# Substitutions in a minibinder against an HTH arsR-type domain-containing protein

The binder covers one face of a long helix near the C-terminus of its target, an HTH arsR-type domain-containing protein from Sulfolobaceae. A stripe of isoleucine, leucine and valine side chains runs along this face, interrupted by a histidine and bordered by charged residues. The 74-residue minibinder lays its second and third helices along the stripe. All structures and binding effects described here, however plausible, are computed and have not been measured.

Target sequence: MELTPRLQDILNIIKNKGEINVQDIALILKVSPKTAKGYIRELSRLGFVSVSEEGVVKLVIRTDDPIEKLTKIIEIHEGEIEMLRKQVEELRQELQKLKRKGK

Starting binder sequence: SRRREMLRRAREEVIRQLVRNGVSREDAERITREIYLRFTRAGGPEDEVGVEIIITHLRRLPREFAEIMREEAQ

Modelled complex:
């Protein structure tokens, strides 16, 4: 799902600052604190940020994303499939040579 | 045919595992179609041995996906 330009701008601000208070986000965007909280709540719901009890917003950094793990498993299977296909083709060629010789 | 039915069952089980773990049915079908296309490109599905290799690898995915999702929930 694509983020709106507004939500993407907020993520970029947080990326540049590392962490930032919701009130400071409101000042940068020139919106009310209530409006900034609404944006941050949506980003948190989508899993992009976390918010402390004191109102400090940080990016969610995920190094073991389940989707990344699934993708790596799929890639491993693709490689094994390709290797087996090549081995089967090699065996077929050798068998064909043996049939010609076994005359 | 038996292999076509085994392929159908294997693909459906991947879909069911994704849905069980919170993926929408629409997205699960799209993801499974992508997996199938990647595996058939790698395996060359035109013959009986190629199909068997693809089926074997498709049948391993549901358990592996479930294990990843279980670990993530912890």
């Amino acid at each position: 799902m694509e983020l709106t330009p507004r939500l993407q701008d907020i993520l970029n601000i947080i990326k540049n600052k590392g962490e930032i208070n919701v009130q400071d986000i409101a000042l940068i965007l020139k919106v009310s604190p209530k409006t900034a909280k609404g944006y941050i709540r949506e980003l948190s719901r989508l899993g992009f940020v976390s918010v402390s009890e004191e109102g400090v917003v940080k990016l969610v950094i995920r190094t073991d994303d389940p989707i990344e793990k699934l993708t790596k498993i799929i890639e491993i299977h693709e490689g094994e499939i390709e290797m087996l296909r090549k081995q089967v083709e090699e065996l077929r060629q050798e068998l064909q040579k043996l049939k010609r010789k076994g005359k | 045919s038996r292999r076509r039915e085994m392929l159908r069952r294997a693909r459906e089980e991947v879909i069911r595992q994704l849905v069980r773990n919170g993926v929408s049915r629409e997205d699960a079908e799209r993801i499974t179609r992508e997996i199938y296309l990647r595996f058939t490109r790698a395996g060359g599905p035109e013959d009986e041995v190629g199909v068997e290799i693809i089926i074997t690898h498709l049948r391993r995915l549901p358990r592996e996906f479930a294990e990843i999702m279980r670990e993530e929930a912890q």

Each mutant carries one substitution in the binder and is compared with the working design, the best-ranked sequence up to that point.

## Isoleucine 53 to serine

Ile53, in the binder's third helix, rests against Ile81 and Leu84 of the target. Serine is predicted to impair binding, and isoleucine stays. The mutant cannot be placed reliably on the target, but a small polar side chain probably leaves this part of the hydrophobic stripe poorly covered.

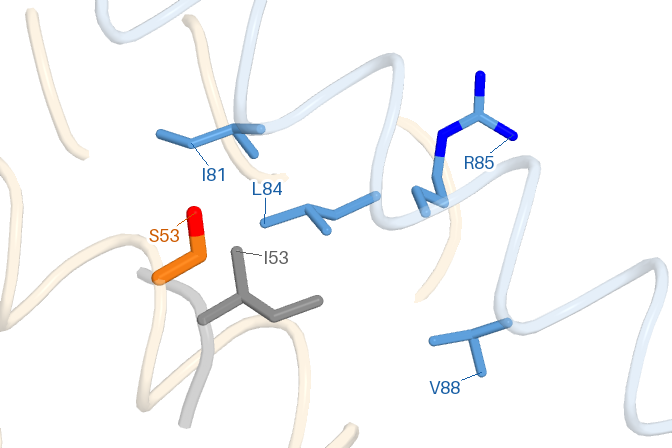
Isoleucine 53 to serine, overlaid on the earlier pose, with the old side chain in gray, the new one in orange, and target Ile81, Leu84, Arg85 and Val88 in blue. Here and below, any dashes link polar atoms that lie close in one sampled model; a bond that most other predictions lack is treated as absent in the text.

## Histidine 57 to phenylalanine

One turn along, binder His57 hydrogen-bonds to target His77 and sits against that residue, Glu80 and Ile81. With phenylalanine, predicted binding is greatly impaired, so histidine is kept. No dependable model of the complex emerges. Phenylalanine preserves a ring but lacks histidine's nitrogens, which suggests that this polar break in the stripe needs a hydrogen-bonding partner.

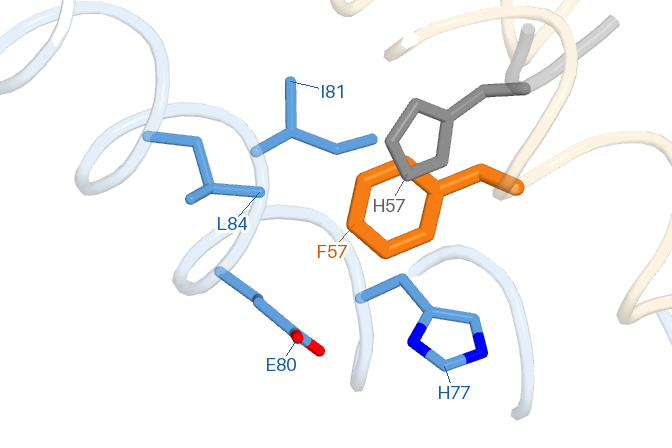
Histidine 57 to phenylalanine, with target His77, Glu80, Ile81 and Leu84.

## Arginine 38 to lysine

Arg38, in the binder's second helix, lies against target Glu78 and forms a salt bridge with it. Lysine is predicted to impair binding and is not adopted. Its contacts are uncertain. Because the positive charge is conserved, the difference may lie in how the side chain fits.

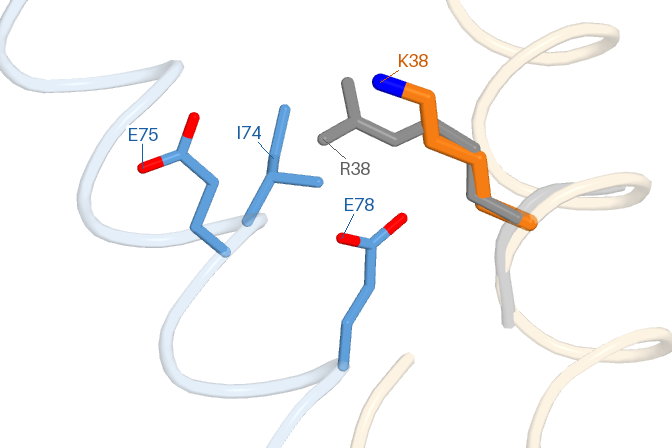
Arginine 38 to lysine, overlaid on the earlier pose, with target Ile74, Glu75 and Glu78.

## Glutamate 64 to leucine

Glu64, in the binder's third helix, touches target Ile73 and hydrogen-bonds to target His77. The prediction for leucine is a large impairment of binding, and the working design stands. The mutant has no well-defined position on the target. Leucine could suit the neighboring isoleucine, but it cannot hydrogen-bond to the histidine, and that is the likely cost.

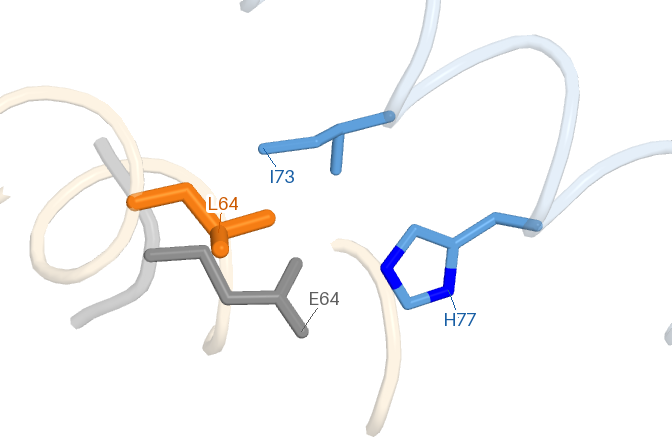
Glutamate 64 to leucine, overlaid on the earlier pose, with target Ile73 and His77.

## Glutamate 64 to phenylalanine

The same binder glutamate, in contact with target Ile73 and His77, is exchanged for an aromatic residue. Phenylalanine is also predicted to impair binding severely, and Glu64 remains. Again the bound arrangement is unclear. That two differently shaped hydrophobic residues fare alike suggests that nonpolar surface cannot replace the carboxylate.

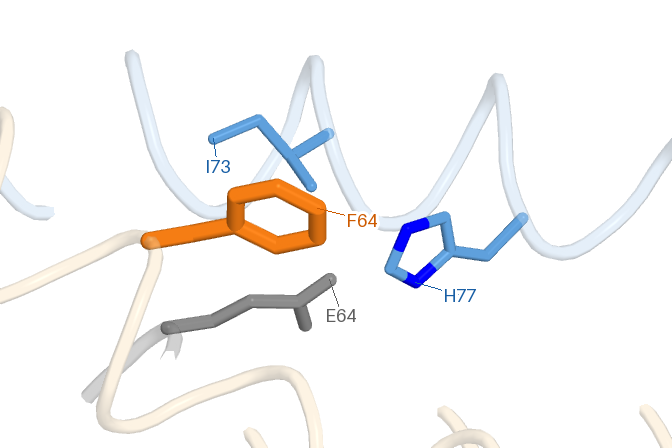
Glutamate 64 to phenylalanine, with target Ile73 and His77.

## Aspartate 47 to tyrosine

Asp47, in the loop between the binder's second and third helices, forms a salt bridge with target Arg92. Tyrosine impairs predicted binding and is set aside. Although the mutant's contacts cannot be assigned, it plausibly suffers from losing a negative charge at the arginine-bearing end of the site.

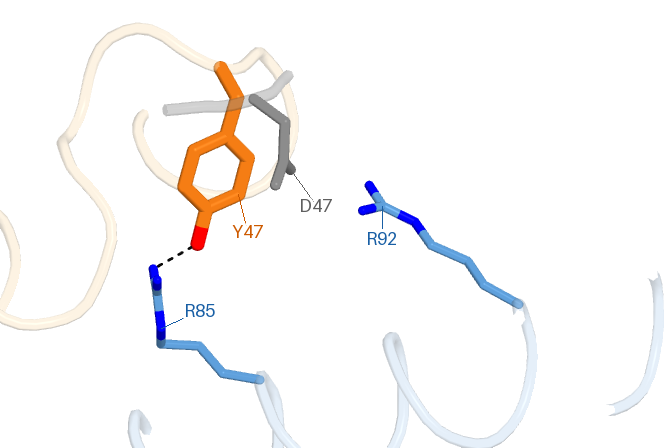
Aspartate 47 to tyrosine, with target Arg85 and Arg92.

## Valine 23 to methionine

Val23 lies in the loop before the binder's second helix and makes no consistent contact with the target. Methionine is predicted to improve binding, and this mutant becomes the working design. Met23 grazes target Ile67 and Leu70, while binder Asp27 comes to rest on Ile67. The longer, flexible side chain probably extends coverage to the N-terminal end of the stripe.

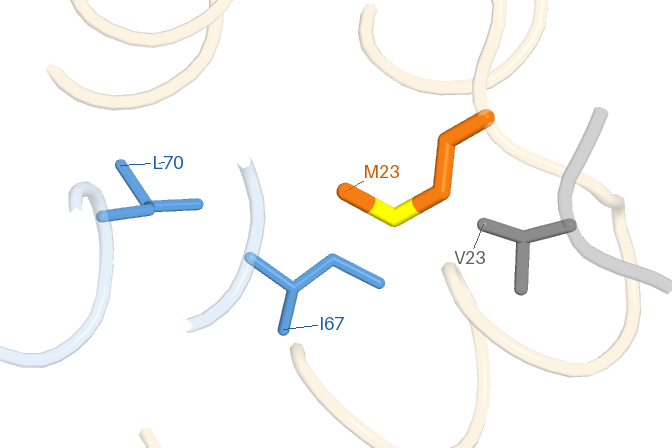
Valine 23 to methionine, with target Ile67 and Leu70.

## Arginine 60 to threonine

From the third helix, binder Arg60 lies against target His77 and forms a salt bridge with target Glu80. Threonine is expected to impair binding greatly, so arginine is retained. The modelled complex is too uncertain to interpret, but threonine is uncharged and probably too short to reach either partner. Its branched side chain is also less suited to a helix.

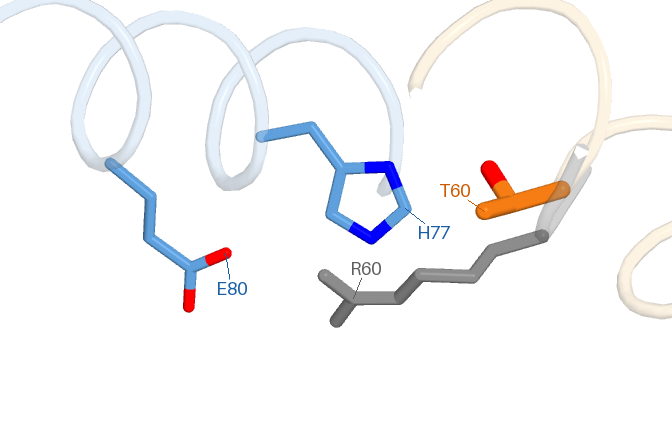
Arginine 60 to threonine, with target His77 and Glu80.

## Isoleucine 35 to alanine

Ile35, in the binder's second helix, contacts target Ile74. Alanine improves predicted binding and is carried forward with Met23. Ala35 still touches Ile74, binder Ile31 now meets target Leu70 and Ile74, and binder Arg38 gains a salt bridge with target Glu75. Removing bulk appears to let the helix settle so that neighboring side chains reach the target.

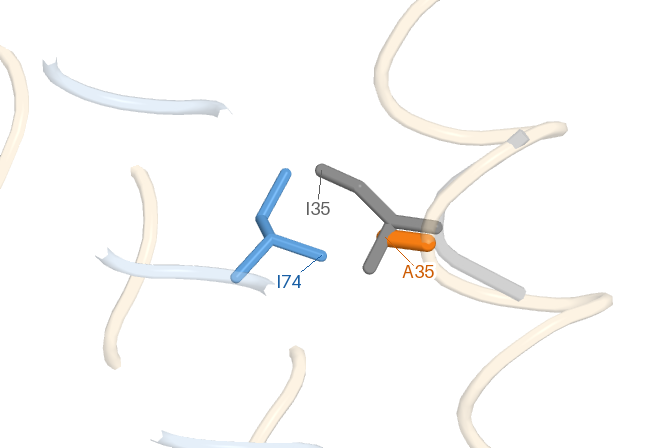
Isoleucine 35 to alanine, with the old binder overlaid on the new pose beside target Ile74.

## Aspartate 27 to isoleucine

In the working design, Asp27 of the second helix only brushes target Ile67. Isoleucine leaves predicted binding essentially unchanged and is not taken up. It makes fuller contact with Ile67, but extra packing at this edge of the interface seems to add little.

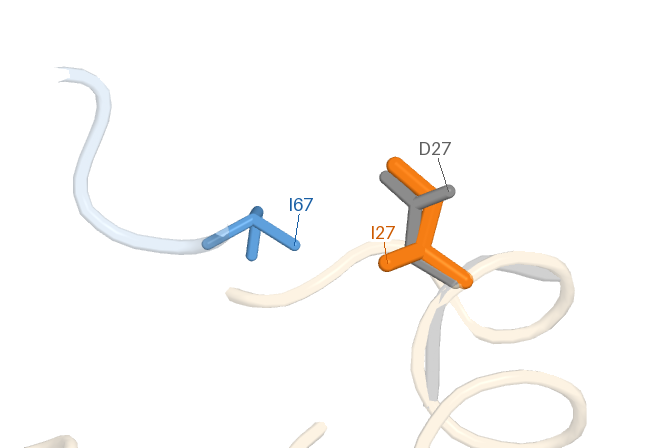
Aspartate 27 to isoleucine, with the old binder overlaid on the new pose beside target Ile67.

## Arginine 38 to serine

Binder Arg38 now forms salt bridges with target Glu75 and Glu78 and lies against the latter. Serine is predicted to make little difference to binding, and arginine stays. Ser38 hydrogen-bonds to Glu78, while binder Phe39 loses its contact with that glutamate. The salt bridges thus appear dispensable here. The contacts do not explain why serine is tolerated when lysine is not, although lysine is assessed in a design lacking Met23 and Ala35.

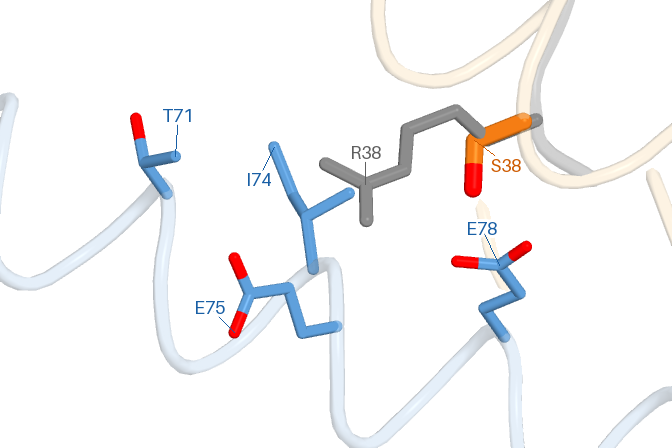
Arginine 38 to serine, with target Thr71, Ile74, Glu75 and Glu78.

## Phenylalanine 39 to lysine

Phe39, in the binder's second helix, sits centrally among target Ile74, His77, Glu78 and Ile81. Lysine is predicted to impair binding sharply, and phenylalanine is kept. Lys39 makes only glancing contact with target Arg85. Binder Ile31 trades target Ile74 for Ile67, and binder Arg38 loses its salt bridge to target Glu75 and its packing against Glu78. A charge in place of the ring probably disrupts the hydrophobic center and shifts the helix.

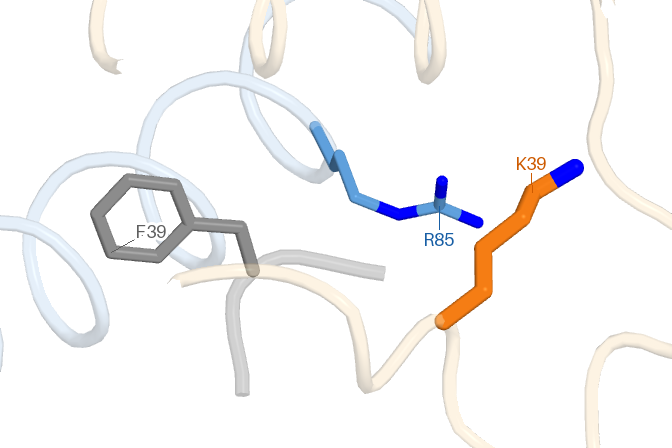
Phenylalanine 39 to lysine, with the old binder overlaid on the new pose beside target Arg85.

## Glycine 44 to tyrosine

Gly44, in the loop after the binder's second helix, lightly contacts target Arg85. Predicted binding is about the same with tyrosine, so glycine remains. Tyr44 touches the arginine just as lightly, which suggests that the ring finds no useful surface.

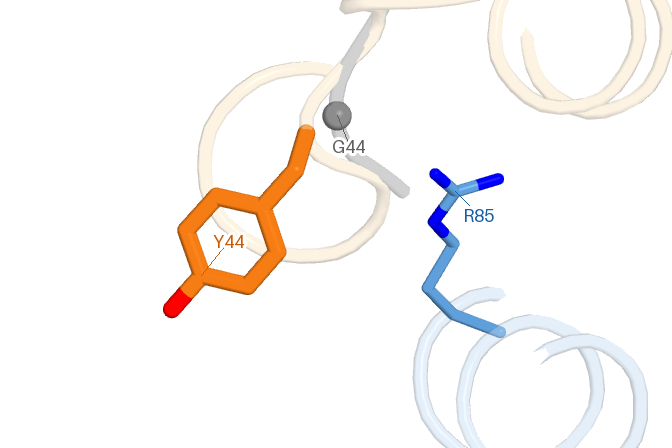
Glycine 44 to tyrosine, with target Arg85.

## Methionine 69 to tyrosine

Near the end of the third helix, binder Met69 rests on target Pro66. Tyrosine has no clear effect on predicted binding and is not carried forward. Tyr69 keeps the proline contact, so either side chain seems adequate. Elsewhere, the backbone of binder Pro45 gains a hydrogen bond to target Arg85, and binder Asp47 approaches the like-charged target Glu89, changes that may offset each other.

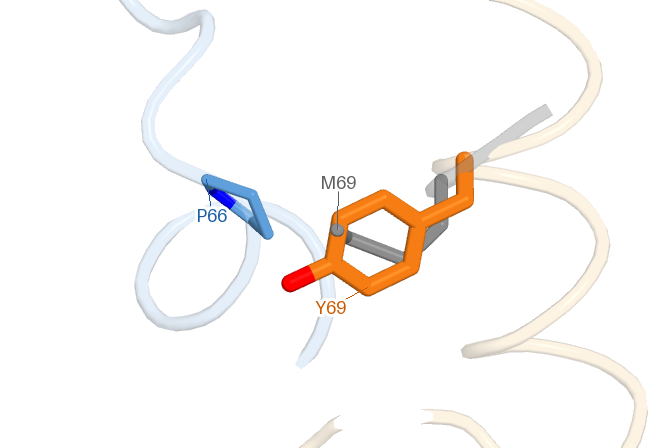
Methionine 69 to tyrosine, with target Pro66.

## Leucine 61 to glutamine

Leu61, in the third helix of the working design, lies against target Ile74. Glutamine is predicted to impair binding by a wide margin, and leucine is retained. No trustworthy placement is found for the mutant. An amide pressed against the stripe would probably shed water without finding hydrogen-bonding partners in return.

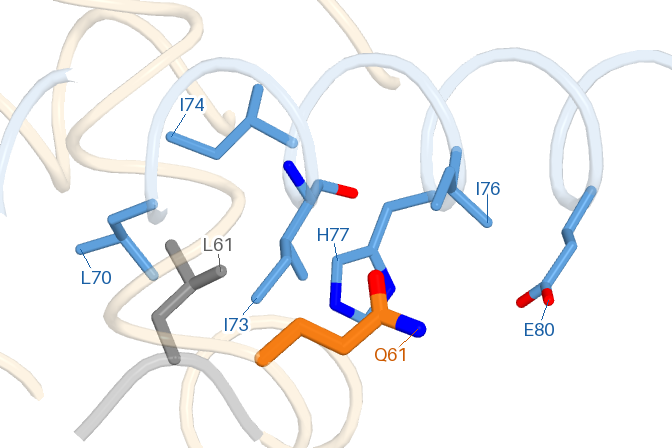
Leucine 61 to glutamine, overlaid on the earlier pose, with target residues including Leu70, Ile73, Ile74 and His77.

## Glycine 43 to alanine

Gly43 ends the binder's second helix, and its backbone hydrogen-bonds to target Arg85. Alanine is predicted to improve binding and joins the working design. The hydrogen bond persists, and the backbone of binder Pro45 also engages Arg85. Binder Glu72 regains contact with target Pro66, and binder Asp47 nears the like-charged target Glu89. The Pro45 and Asp47 changes also occur in the Tyr69 mutant without benefit, so they are unlikely to be the whole explanation. Alanine may help by steadying the end of the helix.

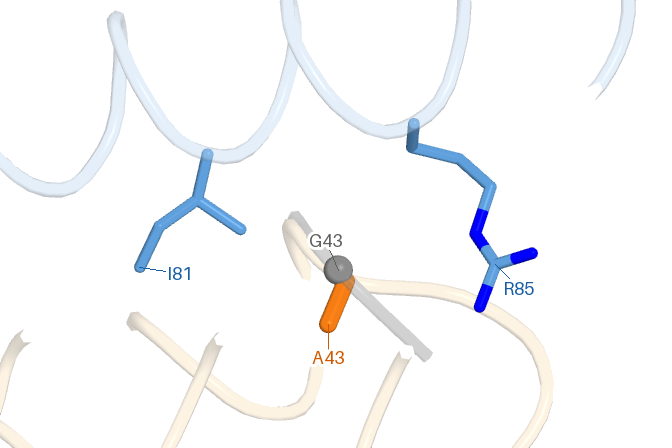
Glycine 43 to alanine, with target Ile81 and Arg85.

## The resulting design

The best-ranked design combines valine 23 to methionine, isoleucine 35 to alanine and glycine 43 to alanine. Together they are predicted to improve binding greatly over the starting design, and the interface is modelled with confidence.

Final binder sequence: SRRREMLRRAREEVIRQLVRNGMSREDAERITREAYLRFTRAAGPEDEVGVEIIITHLRRLPREFAEIMREEAQ

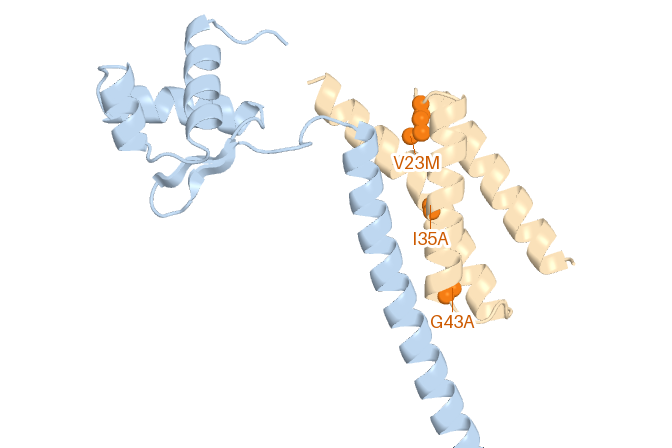
The final complex, with the target in pale blue, the binder in pale orange, and the side chains that differ from the start as orange spheres.

## What the target asks of a binder

The predictions favor continuous nonpolar coverage of the target's stripe. Binder Phe39, Ile53 and Leu61 cover its center at target Ile74, Ile81 and Leu84, while binder Met23 and Ile31 extend the coverage to target Ile67 and Leu70. In the binder's second helix, alanine is favored over bulkier isoleucine at position 35 and over flexible glycine at position 43.

Where the target is polar, the predictions favor matching polar partners. Binder His57 and Glu64 hydrogen-bond to target His77, binder Arg60 pairs with target Glu80, and binder Asp47 pairs with target Arg85 and Arg92. Binder position 38 accepts arginine or serine, but positive charge alone does not appear sufficient there. Larger side chains at the binder's peripheral positions 27, 44 and 69 bring no predicted gain.

The substitutions to avoid, on these predictions, put polar or charged residues on the hydrophobic center, remove the acidic residue facing the target's arginines, or strip away the polar partners of target His77 and Glu80.